User: The target is a Spo0E family aspartyl-phosphate phosphatase from Sulfobacillus.

Target sequence: MMSPLKSVAEYHRAIERIRILQGVLDTLAKMKGNMDPDVLAVSQEIDLYIVRVQQYWQSQCQKGAM

Starting nanobody, numbered sequentially: QVQLVESGGGLVQAGGSLRLSCAASGAISSIKQMTWFRQAPGKEREFVAAVQLDDGSTTYLPSVKGRFTISRDNAKNTVYLQMSSLKPEDTAVYYCGGSTRPFSFSASSYDYWGQGTQVTVSS

The predicted pose of the binder on its target:
């Protein structure tokens, strides 16, 4: 799976990737329906990025780097 | 003012490979994204793979991810789709689209289209 985010640059790229994948998700869901395997796969990928972003913030709070 | 020409389609057995090409010419400086779509009989054009022309980032339909690779050659204004591990469900007319907007995944948002190239995967 994906490795933890280690920099502000990686964090910003993860946020941008989430935005891109949300556009893909909206398009595919409209065309193929919410239960389509491709739609579910995009939704799952978005969730993985969200977890990475949340873990990055948690690690930054522990380091006092906010 | 923008011309897109696809090539490389054909008949191939399941498990085989093909490489599609999309050569762009004309007033291409306004294009931000090049994308492959496919259309099976009786279906709408479906997003397959896209590349952003500014930074080279790529996005794939999950069911082709790991099997198909989109790439570009800026010197030739050509985008490629390398298809491997082909399945009968990949059978379709493949279209190259050019968008003046980045991150466009709906066929209705595309400004320029090629004529299409047929890919047929036999079992």
């Amino acid at each position: 799976m994906m490795s933890p985010l280690k920099s502000v640059a990686e964090y910003h790229r993860a946020i941008e990737r989430i935005r891109i994948l949300q556009g893909v998700l909206d398009t595919l869901a409209k065309m193929k329906g919410n239960m389509d395997p491709d739609v579910l796969a995009v939704s799952q990928e978005i969730d993985l990025y969200i977890v990475r972003v949340q873990q990055y913030w948690q690690s930054q709070c522990q380091k006092g780097a906010m | 003012q923008v011309q897109l020409v696809e090539s490389g389609g054909g008949l191939v057995q399941a498990g085989g490979s093909l490489r599609l090409s999309c050569a762009a010419s004309g007033a291409i400086s306004s294009i931000k994204q090049m994308t492959w779509f496919r259309q099976a009989p009786g279906k709408e054009r479906e997003f397959v793979a896209a590349v952003q022309l500014d930074d080279g980032s790529t996005t794939y339909l999950p069911s082709v991810k790991g099997r198909f690779t989109i790439s570009r050659d800026n010197a030739k204004n050509t985008v490629y789709l390398q298809m491997s591990s082909l399945k009968p469900e990949d059978t379709a007319v493949y279209y190259c689209g050019g968008s003046t907007r980045p991150f466009s995944f709906s066929a209705s948002s595309y400004d320029y289209w090629g004529q299409g190239t047929q890919v047929t995967v036999s079992s």

Every structure and effect here rests on computer predictions of the complex, not on measurement.

Which direction does affinity move with Q52F/T100K/R101K/S104G?

Advisor: Downward, in the prediction. Binder Gln52 in CDR2 and Thr100, Arg101 and Ser104 in CDR3 have no stable target contacts to lose. The variant cannot be placed reliably, so contacts don't explain the drop, and the starting design remains the baseline.

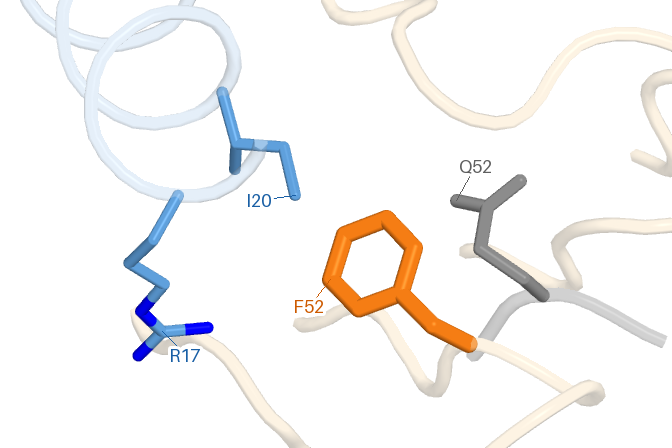
Q52F near target Arg17 and Ile20, with the old side chain gray, the new one orange and target residues blue. In every panel, a dashed line is a polar contact in that particular model; the text goes by what most predictions agree on, which may be fewer bonds.

User: Is binding diminished in the T58Q/T59W/F103T/S106N variant?

Advisor: Yes, predicted binding is diminished. In the baseline, the Thr58 backbone and Thr59 hydrogen-bond to target Arg17, Phe103 rests against target Ile20, and Ser106 grazes target Thr27. The variant's pose is uncertain. Losing the aromatic ring may hurt, but no single replacement can be blamed.

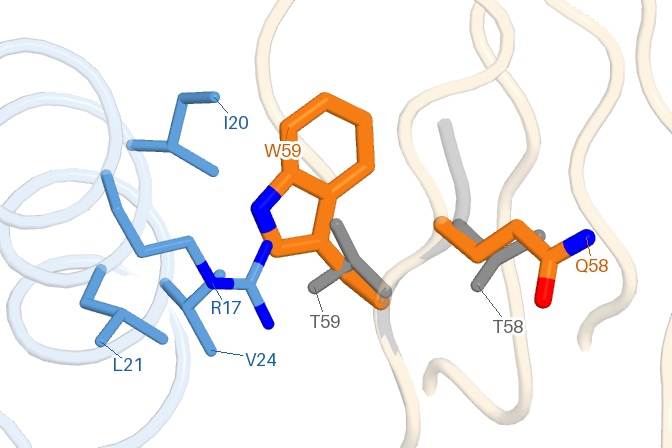
T59W and T58Q laid onto the earlier pose, near target Arg17, Ile20, Leu21 and Val24.

User: Does S106I improve complementarity at the interface?

Advisor: No, modelled binding worsens. A branched hydrocarbon replaces the small, polar serine at the edge of target Thr27. It may suit that spot poorly, though no dependable pose shows why.

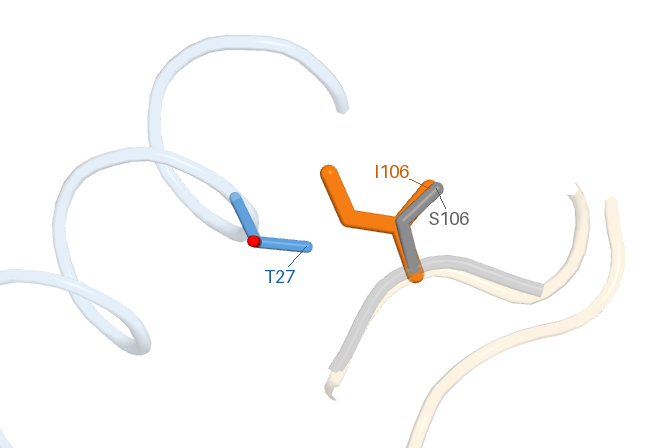
S106I laid onto the earlier pose, beside target Thr27.

User: Tell me if T58W/F103I compromises binding.

Advisor: No, predicted binding is about the same. The bond from binder Thr58 to target Arg17 uses the backbone, and isoleucine keeps position 103 hydrophobic near target Ile20. That might explain the tolerance, but the pose is unreliable. The baseline stays.

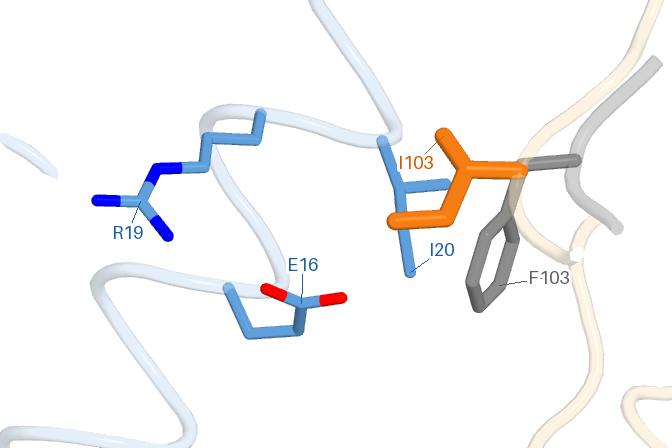
F103I near target Glu16, Arg19 and Ile20.

User: How would you describe the impact of T100S/R101N?

Advisor: Strongly positive, most likely, and this variant becomes the baseline. Neither CDR3 position holds a steady target contact before or after. Elsewhere, framework Phe47 gains packing against target Val24, while binder Phe105 loses it with target Thr27. The smaller side chains may let the loop settle differently, but the contacts hardly explain so large a predicted gain.

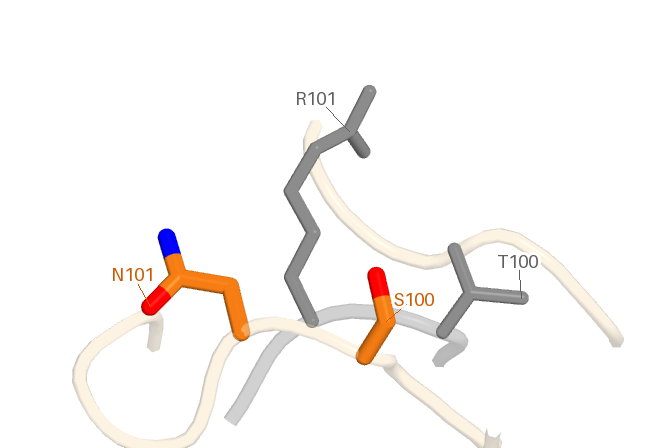
T100S and R101N, with no target residue close enough to draw.

User: Does T59Y/F105I undermine what the baseline already does well?

Advisor: Yes, severely, in the prediction. Binder Tyr59 trades a hydrogen bond to target Arg17 for packing against Arg17 and Ile20. Binder Phe105 covers target Ile20, Gly23 and Val24, whereas isoleucine shifts to Val24, Thr27 and Leu28. Framework Phe47 and Leu61 also lose contact with target Val24 and Leu28, respectively. A flat ring may fit better over the space that glycine leaves, though either replacement could be responsible.

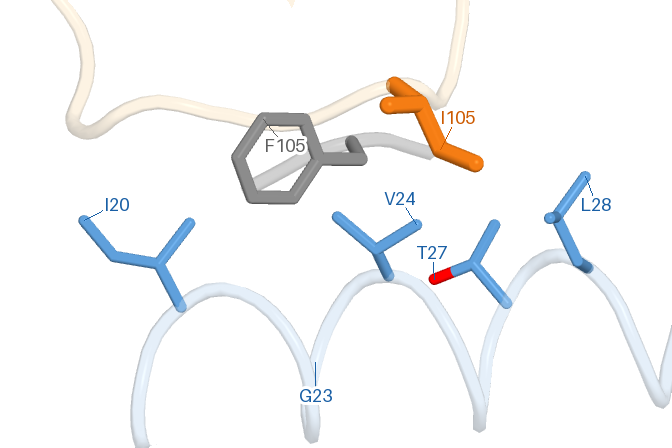
F105I among target Ile20, Gly23, Val24, Thr27 and Leu28.

User: Which way does affinity move with S57W/P102K/F103Y/S106R?

Advisor: Upward, as computed, making this the new baseline. Binder positions 57 and 102 previously had no steady contacts. Now Trp57 lies against target Arg13, Glu16, Arg17 and Ile20, and Lys102 forms a salt bridge with Glu16. Binder Tyr103 keeps the phenylalanine's packing on target Arg19 and Ile20, and adds packing and a hydrogen bond to Glu16.

Binder Arg106 makes closer contact with target Thr27, including a backbone hydrogen bond, despite the like charge of target Lys30 nearby. Framework Lys65 loses its salt bridge to target Glu45. This variant alone cannot divide the credit among the four replacements.

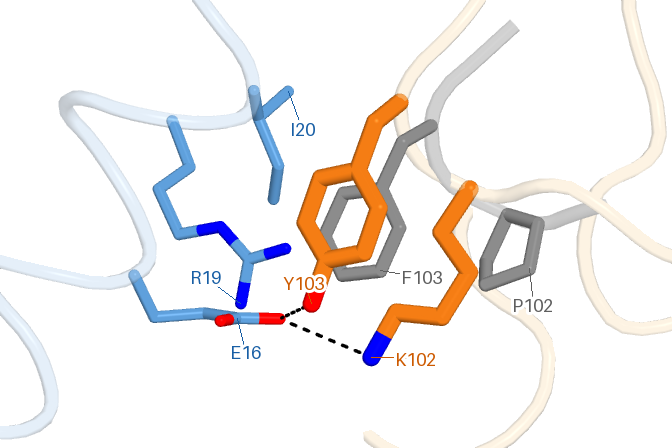
F103Y and P102K beside target Glu16, Arg19 and Ile20.

User: Is binding diminished in the Y103G variant?

Advisor: Yes, the predicted loss is large. Glycine gives up the tyrosine's hydrogen bond and packing, and only brushes target Ile20. Binder Arg106 also loses its bond to target Thr27, and a new contact between binder Trp57 and target Leu21 doesn't compensate. The ring probably helps anchor CDR3.

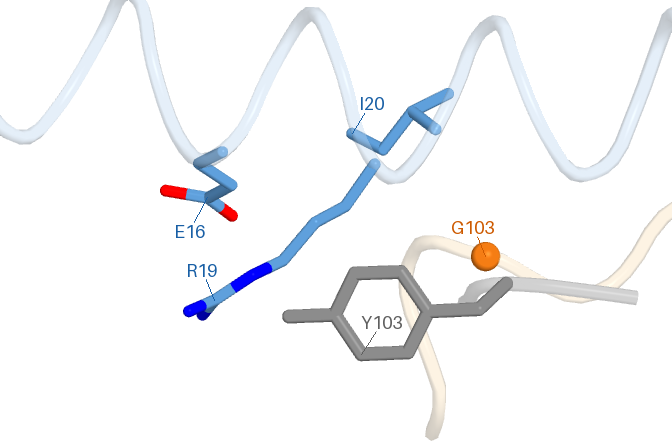
Y103G near target Glu16, Arg19 and Ile20.

User: Does T58L/Y103T/F105Y/R106F improve complementarity?

Advisor: No, modelled binding worsens greatly. Binder Leu58 keeps the backbone bond to target Arg17, but Thr103 scarcely reaches target Arg19 and Gly23. Binder Tyr105 exchanges target Ile20 for Thr27, and Phe106 lies against target Thr27 and Lys30 without the backbone bond. Losing Tyr103 is a plausible cause, given the glycine result, though it isn't isolated here.

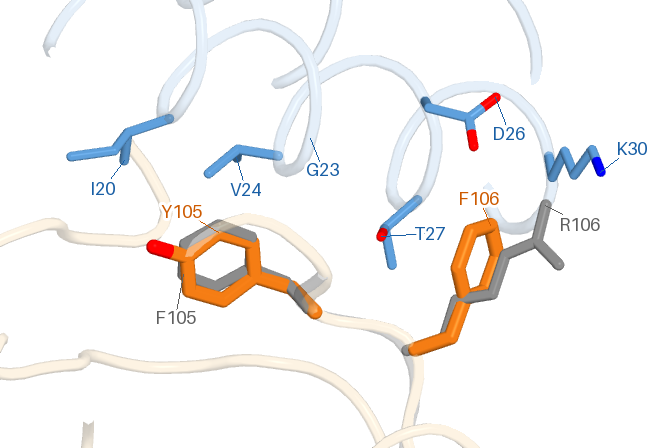
F105Y and R106F near target Ile20, Gly23, Val24, Asp26, Thr27 and Lys30.

User: Tell me if D55M/T59N/F105L/R106N compromises binding.

Advisor: Yes, predicted binding is badly compromised. Binder Asp55 has no steady contact, but the other three engage the target: Thr59 at Arg17, Phe105 across Ile20, Gly23 and Val24, and Arg106 at Thr27. Altering them together may remove too much support, but no trustworthy pose shows what takes their place.

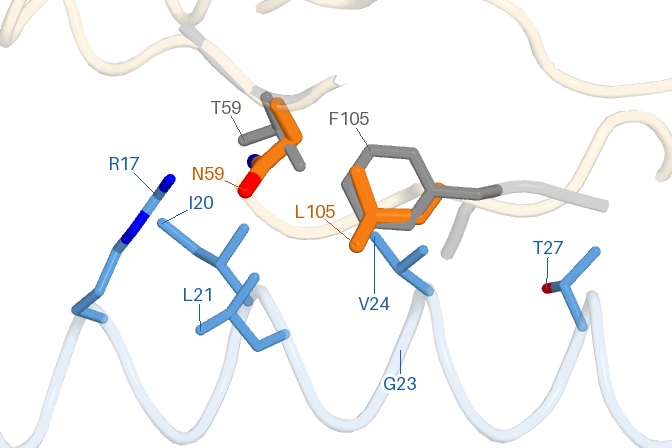
F105L and T59N laid onto the earlier pose, near target Arg17, Ile20, Leu21, Gly23, Val24 and Thr27.

User: How would you describe the impact of Y103D?

Advisor: Strongly negative, by the prediction. Aspartate forms a salt bridge with target Arg19, but it loses the ring's packing and puts a negative charge beside target Glu16. Binder Phe47 leaves target Val24 and binder Arg106 loses its bond to target Thr27, although binder Lys65 regains target Glu45. Since uncharged glycine also fares badly, the missing tyrosine probably matters beyond any repulsion.

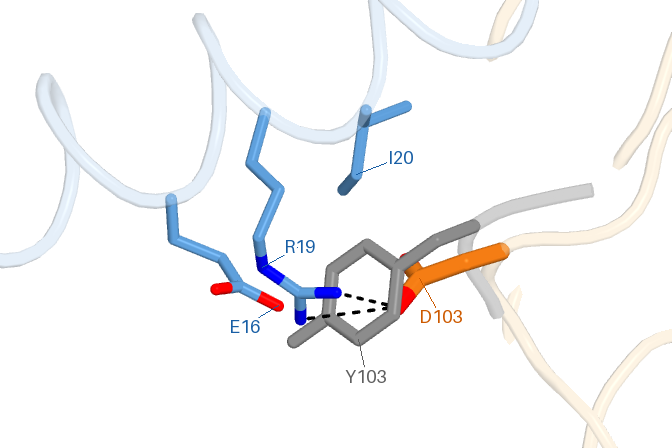
Y103D beside target Glu16, Arg19 and Ile20.

User: Does K102S undermine the baseline's strengths?

Advisor: Yes, it greatly weakens predicted binding. Short, neutral serine cannot keep the salt bridge to target Glu16 and only grazes target Ile20. The bond from binder Arg106 to target Thr27 disappears too, suggesting that the charge pair helps position the whole loop.

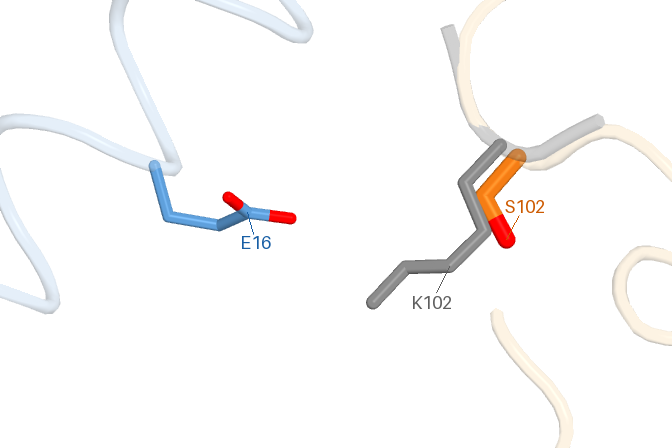
K102S near target Glu16.

User: Which direction does affinity move with W57Y?

Advisor: Nowhere much; predicted affinity stays put, and the baseline keeps Trp57. The smaller ring retains target Arg17 and Ile20 but gives up Arg13 and Glu16, so those last two contacts seem dispensable for this CDR2 position.

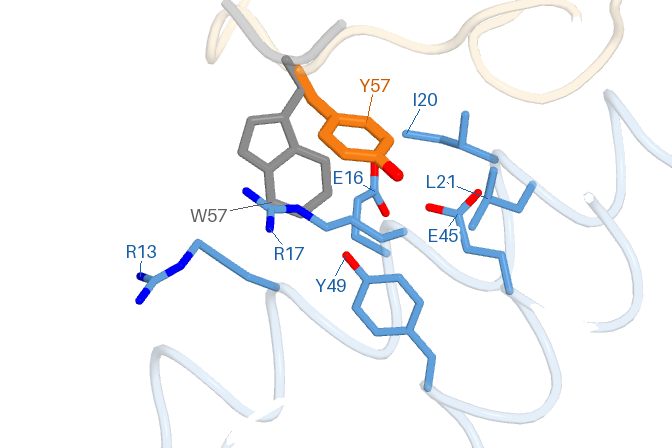
W57Y with target Arg13, Glu16, Arg17, Ile20, Leu21, Glu45 and Tyr49.

User: Is binding diminished in the T58I/Y103S/F105I/R106K variant?

Advisor: Yes, sharply, as modelled. Binder Thr58 and Arg106 bond to target Arg17 and Thr27 through backbone atoms, which might survive replacement. However, both CDR3 rings that cover target Ile20 are removed. That is the likelier cause, though the pose is too uncertain to check.

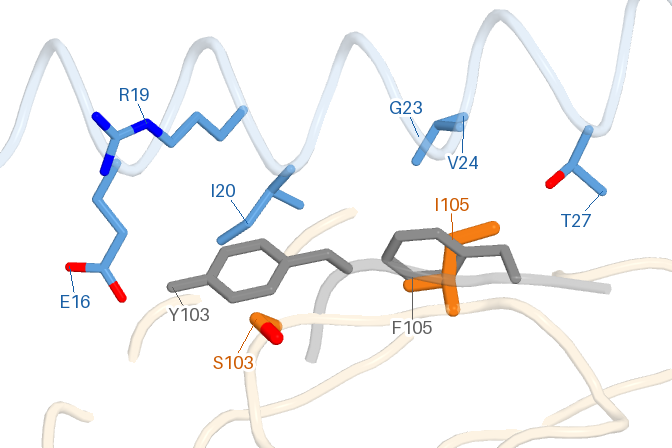
F105I and Y103S near target Glu16, Arg19, Ile20, Gly23, Val24 and Thr27.

User: Does T59I improve complementarity?

Advisor: Yes, predicted binding improves, and the baseline takes Ile59. The threonine's hydrogen bond to target Arg17 gives way to light contact with target Ile20, Leu21 and Val24, while binder Trp57 gains packing against Leu21. A compact nonpolar side chain seems to suit this hydrophobic patch better than a hydroxyl.

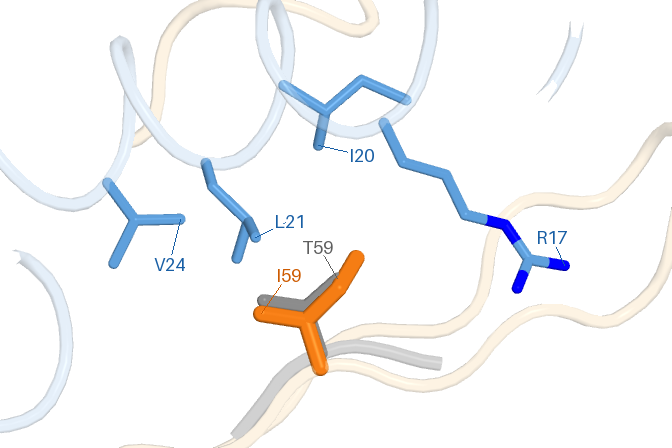
T59I beside target Arg17, Ile20, Leu21 and Val24.

User: Tell me if F105W compromises binding.

Advisor: Yes, computed binding is compromised. Like the baseline's phenylalanine, tryptophan covers target Ile20, Gly23, Val24 and Thr27, and it adds a hydrogen bond to the Ile20 backbone. Binder Asp55 gains a salt bridge with target Arg17, but binder Asp54 nears the like-charged target Glu16, and binder Arg106 loses its bond to Thr27. The bigger ring may nudge the binder out of its preferred position.

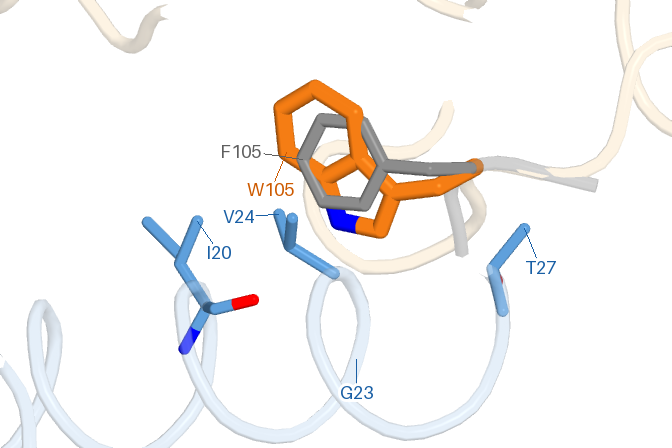
F105W against target Ile20, Gly23, Val24 and Thr27.

User: How would you describe the impact of D55Y/W57F/Y103G/F105E?

Advisor: Very negative, most likely, with no reliable pose. Binder Asp55 only skims target Arg17, and position 57 stays aromatic near target Arg17, Ile20 and Leu21. But Y103G is already costly alone in the predictions, and Glu105 would bring a charge to the largely nonpolar surface around target Val24.

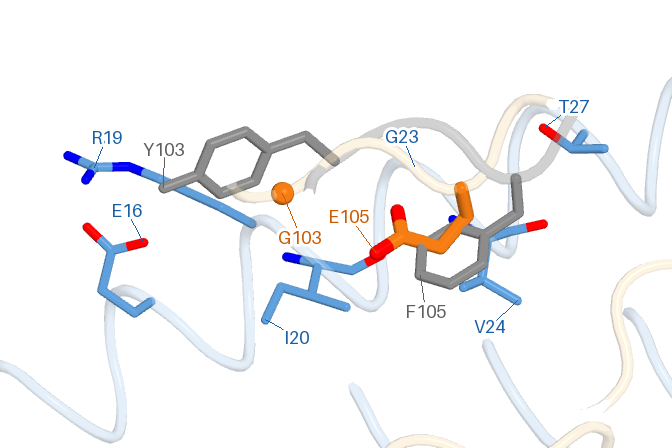
F105E and Y103G near target Glu16, Arg19, Ile20, Gly23, Val24 and Thr27.

User: Does R106K undermine what the baseline does well?

Advisor: No, it keeps pace in the prediction, and Arg106 stays. Lysine preserves the backbone bond to target Thr27, though not the packing there or the close approach to target Lys30. Binder Asp55 gains a salt bridge with target Arg17. Either long, basic side chain appears acceptable.

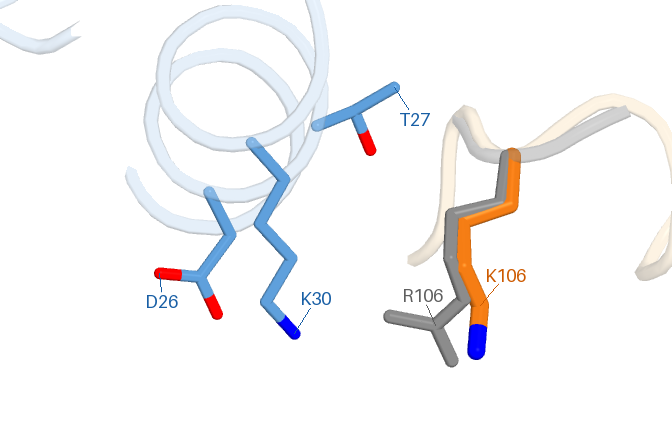
R106K near target Asp26, Thr27 and Lys30.

User: Which way does affinity move with D55Y/R106Y?

Advisor: Steeply downward, as predicted. Binder Tyr55 goes from the aspartate's light touch on target Arg17 to packing against Arg13 and Glu16. Binder Tyr106 lies against target Asp26, Thr27 and Lys30 and hydrogen-bonds to Asp26 and Lys30, but lacks the backbone bond to Thr27. In CDR2, Trp57 exchanges target Leu21 for Arg13, Thr58 bonds to target Arg17, and Ile59 presses closer to target Ile20. With so many gains, the contacts don't readily explain the drop.

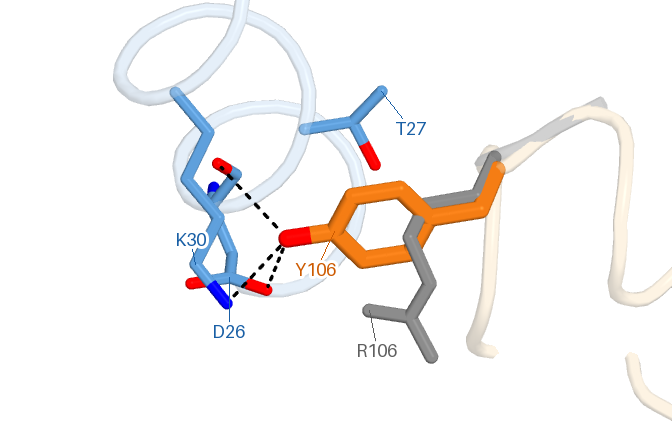
R106Y beside target Asp26, Thr27 and Lys30.

User: Which design is best overall, and what does this target want?

Advisor: The best carries S57W/T59I/T100S/R101N/P102K/F103Y/S106R. It has a confidently modelled interface and is predicted to bind far better than the start.

Final sequence: QVQLVESGGGLVQAGGSLRLSCAASGAISSIKQMTWFRQAPGKEREFVAAVQLDDGWTIYLPSVKGRFTISRDNAKNTVYLQMSSLKPEDTAVYYCGGSSNKYSFRASSYDYWGQGTQVTVSS

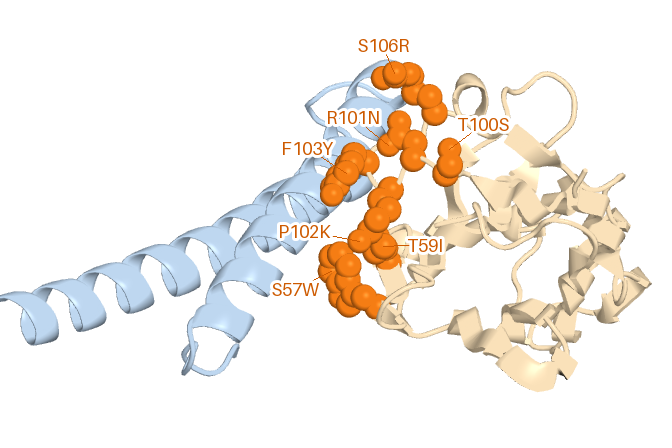
The whole final complex, with the target pale blue, the binder pale orange and side chains that differ from the start as orange spheres.

The predictions favor covering the helical face around target Ile20, Leu21, Gly23 and Val24 with binder Tyr103, Phe105, tryptophan or tyrosine at 57, and a compact hydrophobe at 59. They favor Lys102 and the Tyr103 hydroxyl as partners for target Glu16, and arginine or lysine at 106 with the backbone bond to target Thr27 intact. Binder Ser100 and Asn101 help as a pair, apparently indirectly.

The framework contributes too, though no variant replaces it: Glu46 pairs with target Lys32, Phe47 meets target Val24, and Leu61, Pro62 and Ser63 gather around target Asp38.

The predictions argue against small or acidic residues at 103, losing the lysine at 102, and enlarging Phe105 to tryptophan. Extra hydrogen bonds or salt bridges are not enough when the CDR3 contacts with target Glu16, Ile20 or Thr27 are disturbed.